# Refining a minibinder against phosphoserine phosphatase 1

The target is phosphoserine phosphatase 1 from Planctomycetaceae.

Target sequence: MASILLIHPGCTDYDEQRRIQGRLDLPLSDKGEHQADDLAEMLADAPLEVIYCGPCESARMTADRIAERLDISVVELSGLSNVDQGLWQGMKLEDLQRKNPHVFKQYQETPESICPPEGELAADAKKRIQKSVNKILKGKSPCAIVVPEPLASLIACSLKSERLEFALLNKADKCKDFVEVIRDDDSVFADEEFVTPPASPK

Starting binder: MRYSIGDGMSVEELKEELKKAVDEVLSMGYITPEERESLLKYGDLPDSFSDEEKKKEILFALFFAKLIKKIRSRQ

The predicted pose of the binder on its target:
Amino acid sequence: MASILLIHPGCTDYDEQRRIQGRLDLPLSDKGEHQADDLAEMLADAPLEVIYCGPCESARMTADRIAERLDISVVELSGLSNVDQGLWQGMKLEDLQRKNPHVFKQYQETPESICPPEGELAADAKKRIQKSVNKILKGKSPCAIVVPEPLASLIACSLKSERLEFALLNKADKCKDFVEVIRDDDSVFADEEFVTPPASPK
Amino acid sequence: MRYSIGDGMSVEELKEELKKAVDEVLSMGYITPEERESLLKYGDLPDSFSDEEKKKEILFALFFAKLIKKIRSRQ
Repeated sequence: MASILLIHPGCTDYDEQRRIQGRLDLPLSDKGEHQADDLAEMLADAPLEVIYCGPCESARMTADRIAERLDISVVELSGLSNVDQGLWQGMKLEDLQRKNPHVFKQYQETPESICPPEGELAADAKKRIQKSVNKILKGKSPCAIVVPEPLASLIACSLKSERLEFALLNKADKCKDFVEVIRDDDSVFADEEFVTPPASPK
Repeated sequence: MRYSIGDGMSVEELKEELKKAVDEVLSMGYITPEERESLLKYGDLPDSFSDEEKKKEILFALFFAKLIKKIRSRQ
């Protein structure tokens, strides 16, 4: 049983411009730094034992601000790199929606059915993060995980056993409400779930 | 400044505090009935869990109810 606070990093300049960031690595904007400080204040009384983060700079900077406030450790997990969104990276959401409205909508609603050109399949990203998710589930609890979208949606899907959607990619203001609580169930701790054939055949 | 919330409280006392906190945020319109049910499950861990483990789960849920109240009262 693990109690997990899933946290989006503060904004980067690309978030403020509503551009797809994917695997592109940008620091927090000035607004993003303020958001990280505000989040650290909001979480000052949180009973967190540890913070995990992905390797991107915005996630590390946000995790560091919270961890300093709480006087707890940050553990960076290289397996929590964001989804590679290929040639869509750097594009404004409005431009992608205008040029390829059905493709982008399909990516949000059924991300496993479509892949950005030169990008990473959502199913492959889900497989790749499994080792890191397992480490978190076996670690100290309660904990926090700091990762950007759409990786946060993959983690939430894995932990809640829900259908995968990337609906948050079209959020009007990604920088506004970036705290979510996830509770894992007992079945996710079972080793047989992570040894089952769906992860093996490919 | 790491302070253990709920020191000296039993599991049953913490469950009651959780219910009060969750029902308060529900009455304010900050959560749905479905979210209420989800949060209350933190108080229902099986007896195979120790009292210390049960308390940690309830304290986490209490913190989250407090956080929701903070975040959504600013709107």

All structures here are computer predictions, and all outcomes are calculated from their interfaces rather than measured.

## Helices 2 and 3 of the binder

Once Tyr42Asp and Lys66His are in the starting binder, our first template, predicted affinity is lower. Tyr42, in helix 2, rests against the target's Arg183, and Lys66, in helix 3, forms a salt bridge with its Asp45. Aspartate offers little packing surface and histidine is mostly uncharged, so either swap could be responsible. The variant cannot be placed reliably on the target, leaving its contacts unknown.

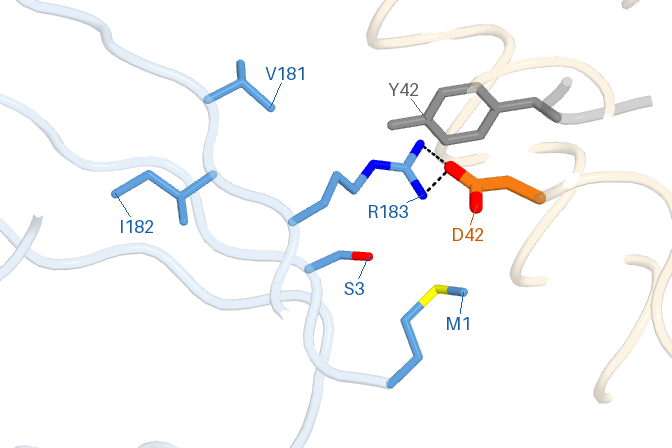
Tyr42Asp near the target's Ser3, Val181 and Arg183, with the old side chain gray, the new one orange and target residues blue. These views use one predicted model apiece and draw its polar contacts as dashes; a bond that most other predictions lack is treated as absent in the text.

With Phe64Asn and Leu67Ile, the modelled binder appears to hold the target less tightly. The original helix 3 residues cover the target's Val181 and Met42, respectively. Asparagine is polar and isoleucine branches close to the backbone, so either might spoil this nonpolar fit, but again no dependable binding pose emerges.

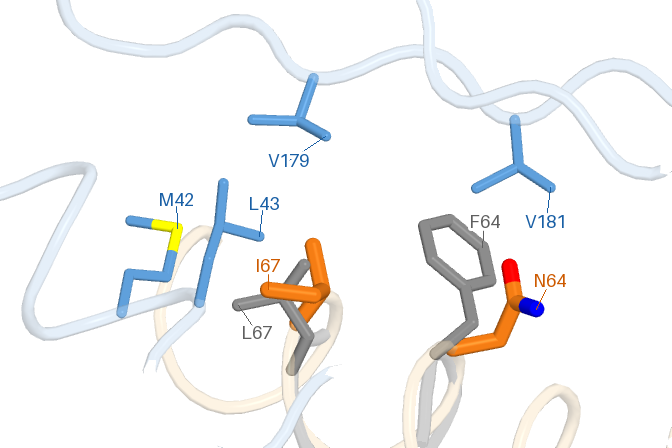
Phe64Asn and Leu67Ile beside the target's Met42, Leu43, Val179 and Val181.

After Asp51Glu and Phe64Leu, the predicted interface is plausibly more stable. Position 51, in helix 3, makes no consistent target contact with either side chain, while Leu64 keeps the nonpolar contact with the target's Val181. The binder's Phe60 leaves that valine, but its Lys56 gains packing against the target's Pro142 and its Glu57 a hydrogen bond to Ser141. Leucine may let the helix settle differently, though this step cannot separate the swaps. Both enter the template.

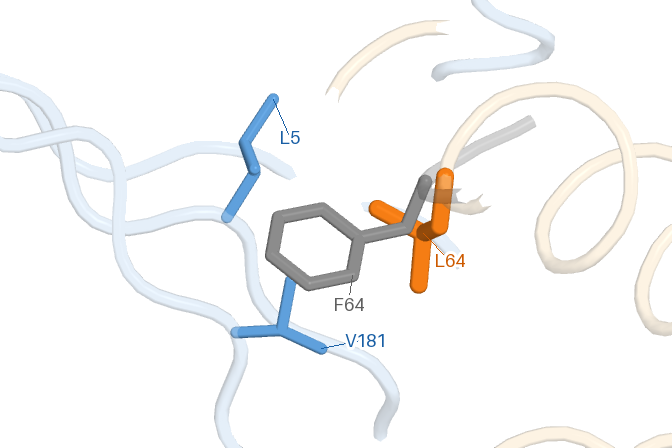
Phe64Leu next to the target's Leu5 and Val181.

## The stretch of helix 3 facing the target's Pro47 and Pro142

Introducing Glu57Ser and Phe60Lys sharply lowers predicted affinity. In the template, Glu57 hydrogen-bonds to the target's Ser3 and Ser141, and Phe60 lies against its Ser3, Pro47 and Pro142. Serine is probably too short to bridge the same gap, and lysine brings charge to a largely nonpolar site. The variant finds no convincing position on the target.

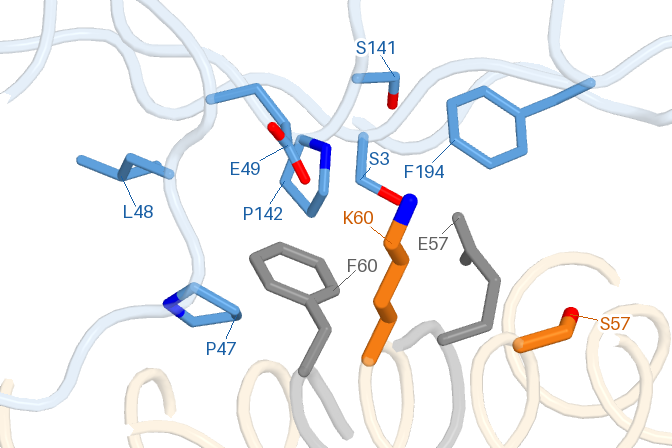
Glu57Ser and Phe60Lys among the target's Ser3, Pro47, Ser141 and Pro142.

For the Leu59Ala variant, modelled binding probably remains about the same. Leucine and alanine both merely graze the target's Pro47, suggesting that bulk matters little here. The binder shifts and its Phe60 regains the target's Val181, but the template keeps leucine.

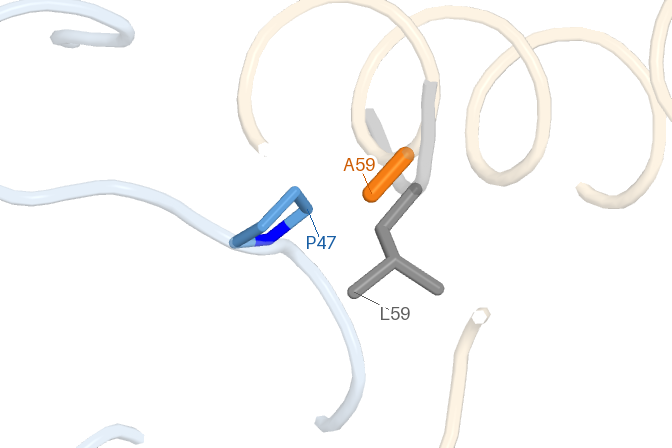
Leu59Ala beside the target's Pro47.

Compared with the template, Lys56Gly produces looser predicted binding. Lys56 lies along the target's Pro47, Glu49 and Pro142 and forms a salt bridge with that glutamate. Glycine retains none of this, and its flexibility may also weaken the helix. The binder's Glu57 loses its bond to the target's Ser141, and a new contact between binder Ile68 and target Phe194 apparently fails to compensate.

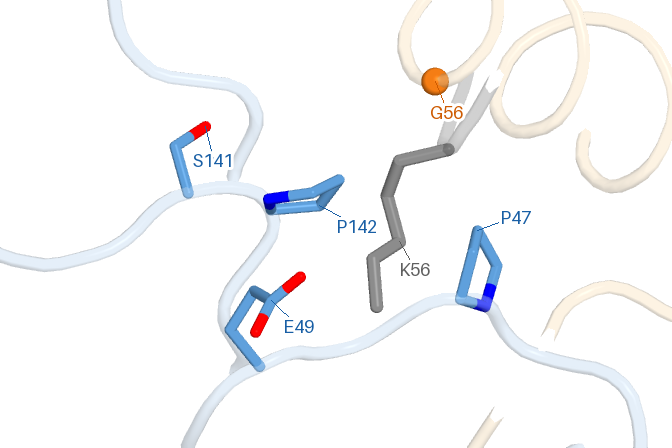
Lys56Gly facing the target's Pro47, Glu49 and Pro142.

## Around the target's Val181 and Arg183

Once Leu45Tyr and Leu64Arg are in the sequence, expected affinity is essentially unchanged. Loop position 45 loses its contact with the target's Met1, while Arg64 still packs against Val181, presumably through its hydrocarbon stem. The binder moves, and its Glu57 trades both serine hydrogen bonds for a salt bridge with the target's Arg183. Gains and losses may cancel, and neither swap is kept.

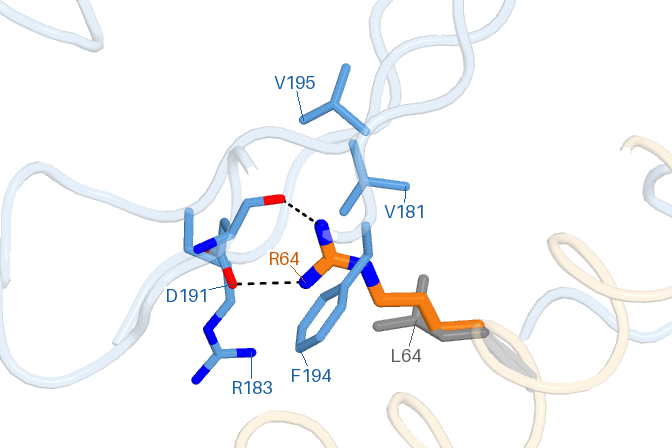
Leu64Arg near the target's Val181, Arg183 and Asp191, with the old binder overlaid on the new pose.

With Tyr42Gln and Arg74Phe, the binder appears to bind less tightly in the prediction. Tyr42 only brushes the target's Ser3, Val181 and Arg183 in this template, and glutamine actually packs against Arg183. Near the end of helix 3, position 74 loses a faint contact with the target's Met42. These local changes explain little, but the binder also shifts, breaking the bond from its Glu57 to the target's Ser141.

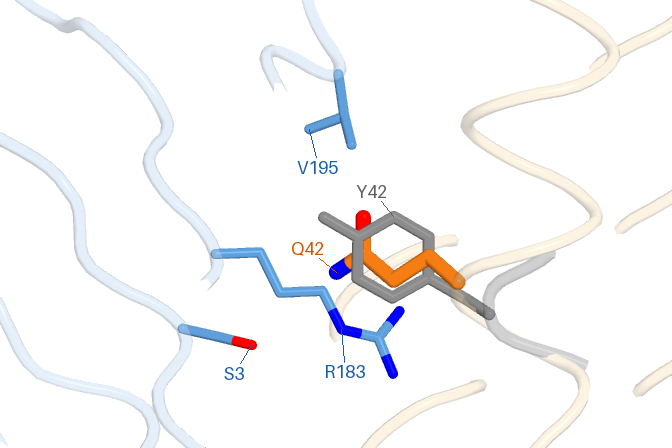
Tyr42Gln near the target's Ser3 and Arg183, with the old binder superimposed on the new pose.

After Phe60His, the modelled interface is plausibly far less stable. Phenylalanine's contacts with the target's Ser3, Pro47 and Pro142 give way to a complex with no trustworthy pose. Histidine is also aromatic, but smaller and more polar. Together with the earlier lysine variant, this lone swap suggests that the site needs a substantial hydrophobic side chain.

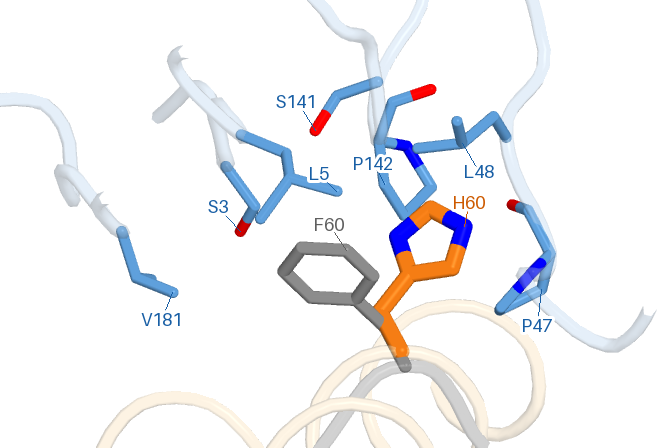
Phe60His among the target's Ser3, Pro47 and Pro142, with the variant overlaid on the template's pose.

Introducing Tyr42Ile raises predicted affinity. Where tyrosine only skims the surface, isoleucine packs against the target's Val188, and its backbone hydrogen-bonds to Arg183. The binder's Phe60 also returns to the target's Val181. Matching one nonpolar side chain with another at Val188 is a likely source of the gain, and Ile42 joins the template.

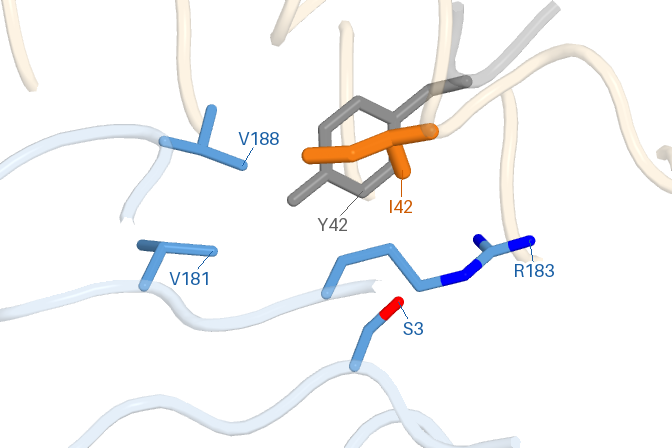
Tyr42Ile beside the target's Val181, Arg183 and Val188.

## The late turns of helix 3 and the loop before it

For the Leu67Ala variant, computed binding probably deteriorates. Leucine covers the target's Met42, whereas alanine touches Phe178 instead as the binder repositions. The binder's Lys56 also slips off the target's Pro142. Leucine's reach and shape seem to help seat helix 3.

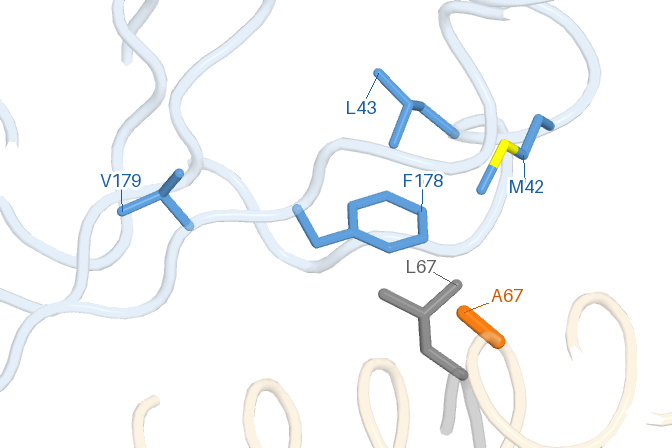
Leu67Ala near the target's Met42, Leu43 and Phe178.

Leu45Tyr, this time alone, produces looser predicted binding than the template. Leucine now touches the target's Arg183 only lightly, tyrosine makes no lasting contact, and the pose changes. So small a lost contact hardly explains the result. The earlier neutral outcome involved both a second swap and a different template.

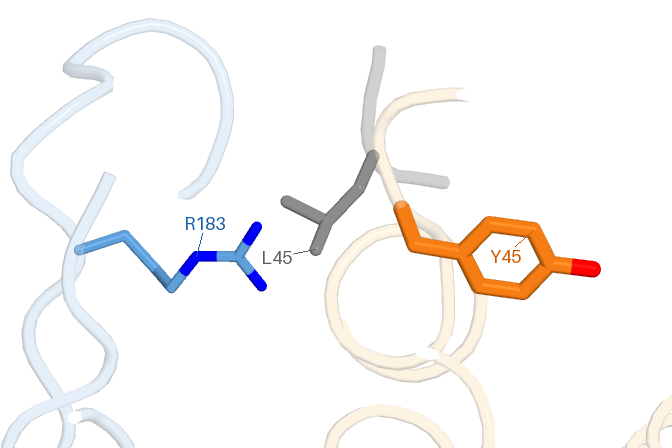
Leu45Tyr near the target's Arg183.

## The target's Val188 loop and the Pro142 patch

Once Ser38Thr and Glu57Asp are in place, predicted affinity is lower. Helix 2 position 38 loses its packing against the target's Val188. Glu57 reaches the target's Ser3 and Ser141 by hydrogen bonds and Arg183 by a salt bridge, whereas aspartate scarcely reaches Ser3. With the same charge but one carbon fewer, it suggests that length matters, although threonine may share the blame.

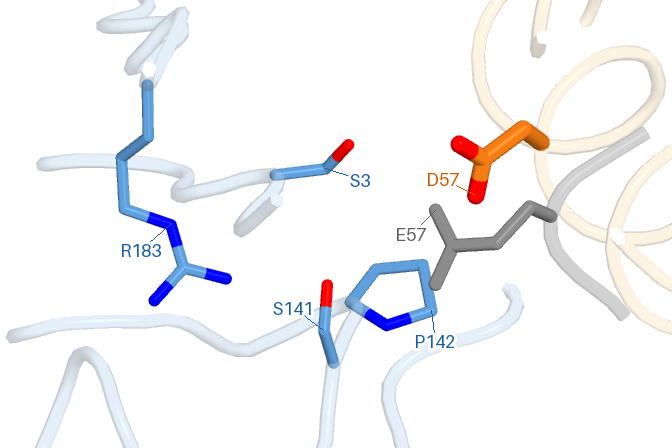
Glu57Asp among the target's Ser3, Ser141 and Arg183.

With Ile42Phe and Lys56Ile, the modelled binder appears to grip the target more tightly. Phe42 gives up the backbone hydrogen bond but packs against both Arg183 and Val188 of the target. Ile56 forfeits the salt bridge to the target's Glu49, yet packs against it, Pro142 and now Pro47. In helix 2, Glu35 and Leu39 meet the target's Phe189, and Glu35 bonds to the backbone of Ala190. Broader nonpolar contact probably outweighs the lost polar bonds. Neither swap can be credited alone, and the template takes both.

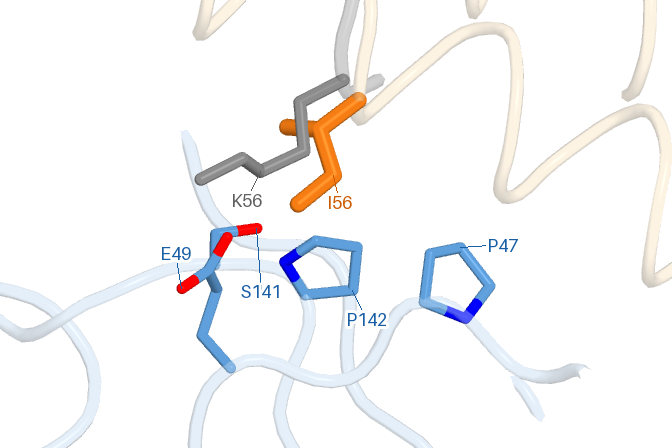
Lys56Ile against the target's Pro47, Glu49 and Pro142.

After Glu35Thr, the predicted interface is plausibly as stable as before. Threonine keeps the contact with the target's Phe189 but hydrogen-bonds to Glu193 instead of the Ala190 backbone. The binder's Thr32 also bonds to that glutamate. These polar arrangements seem interchangeable, and Glu35 stays.

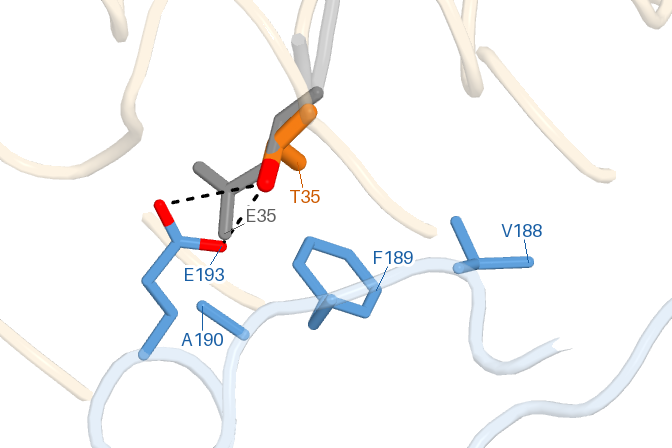
Glu35Thr near the target's Phe189, Ala190 and Glu193.

Introducing Ile56Thr and Glu57Ala lowers expected affinity. Of isoleucine's target partners, the smaller threonine keeps only Pro142. Alanine loses glutamate's bonds to the target's Ser3 and Ser141, along with its packing on Met1 and Pro142. The binder shifts, and helix 2 loses contacts with the target's Val188 and Ala190, so trimming this pair seems to unsettle the wider interface.

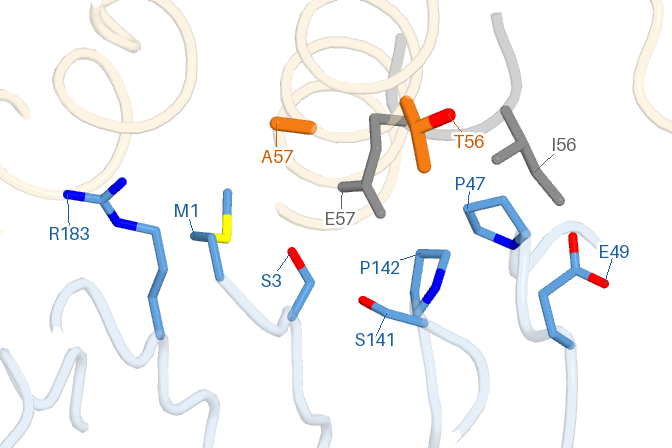
Ile56Thr and Glu57Ala facing the target's Ser3, Pro47, Glu49, Ser141 and Pro142.

For the Phe63Trp variant, predicted binding probably holds steady. Both rings lie against the target's Leu43, Asp45, Ala46 and Pro47, so the extra bulk finds no new partner. Elsewhere, helix 3 gains contacts while helix 2 loses some. The template retains Phe63.

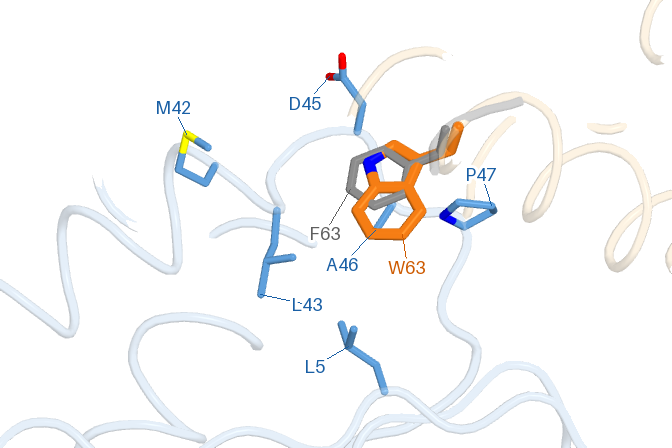
Phe63Trp against the target's Leu43, Asp45, Ala46 and Pro47.

Compared with the template, Ser38Val and Phe42Gln produce much looser predicted binding. Both positions lose the target's Val188: valine just grazes Phe189, and glutamine only brushes Ser3 and Arg183. As the binder moves, its Leu39 also leaves Val188 and its Glu35 loses the bond to the target's Ala190. Helix 2 seems to lose its foothold, though either swap could be the cause.

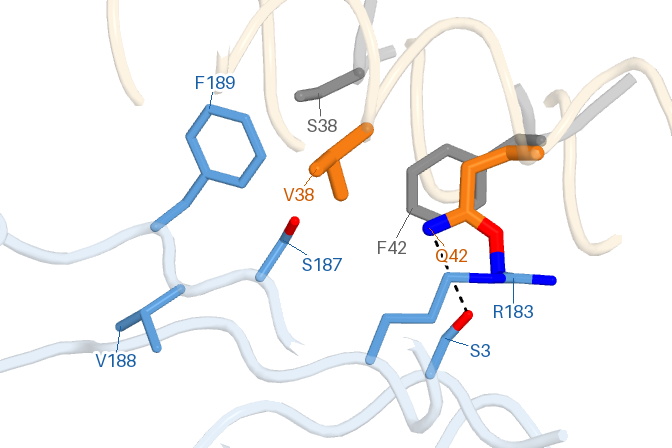
Ser38Val and Phe42Gln near the target's Arg183, Val188 and Phe189.

## What the target wants from a binder

The best design carries Tyr42Phe, Asp51Glu, Lys56Ile and Phe64Leu. Its interface is modelled with confidence, and it is predicted to bind far better than the starting binder.

Final binder: MRYSIGDGMSVEELKEELKKAVDEVLSMGYITPEERESLLKFGDLPDSFSEEEKKIEILFALFLAKLIKKIRSRQ

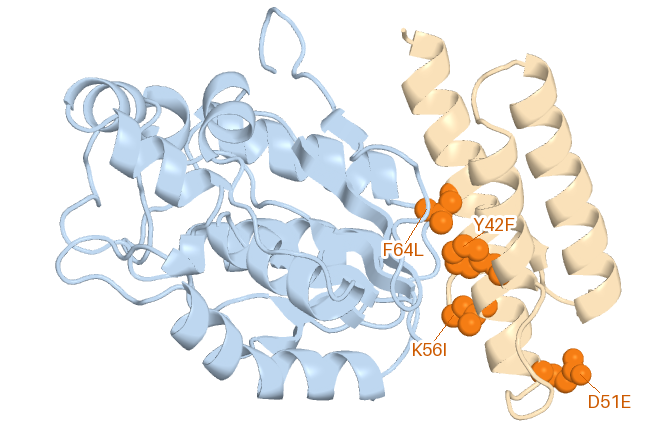
The final complex, with the target pale blue, the binder pale orange and side chains that differ from the start as orange spheres.

The predictions favor a mostly hydrophobic face on helix 3. Phe60, against the target's Pro47 and Pro142, has the strongest support, followed by Leu67 on the target's Met42. Binder position 56 suits a side chain large enough to cover the target's prolines, and position 63 accepts either large aromatic tested. Leucine serves at position 64 over the target's Val181, while Glu57 supplies the reach to bond with the target's Ser3 and Ser141.

On helix 2, the predictions favor isoleucine or phenylalanine at position 42 against the target's Val188, supported by Ser38 and Leu39. Binder positions 35 and 59 show some freedom.

They disfavor polar replacements at binder position 60, glycine at 56, alanine at 67 and tyrosine at 45. Shortening Glu57, enlarging Ser38 and placing aspartate or glutamine at 42 also look unwise, though that evidence comes only from paired swaps.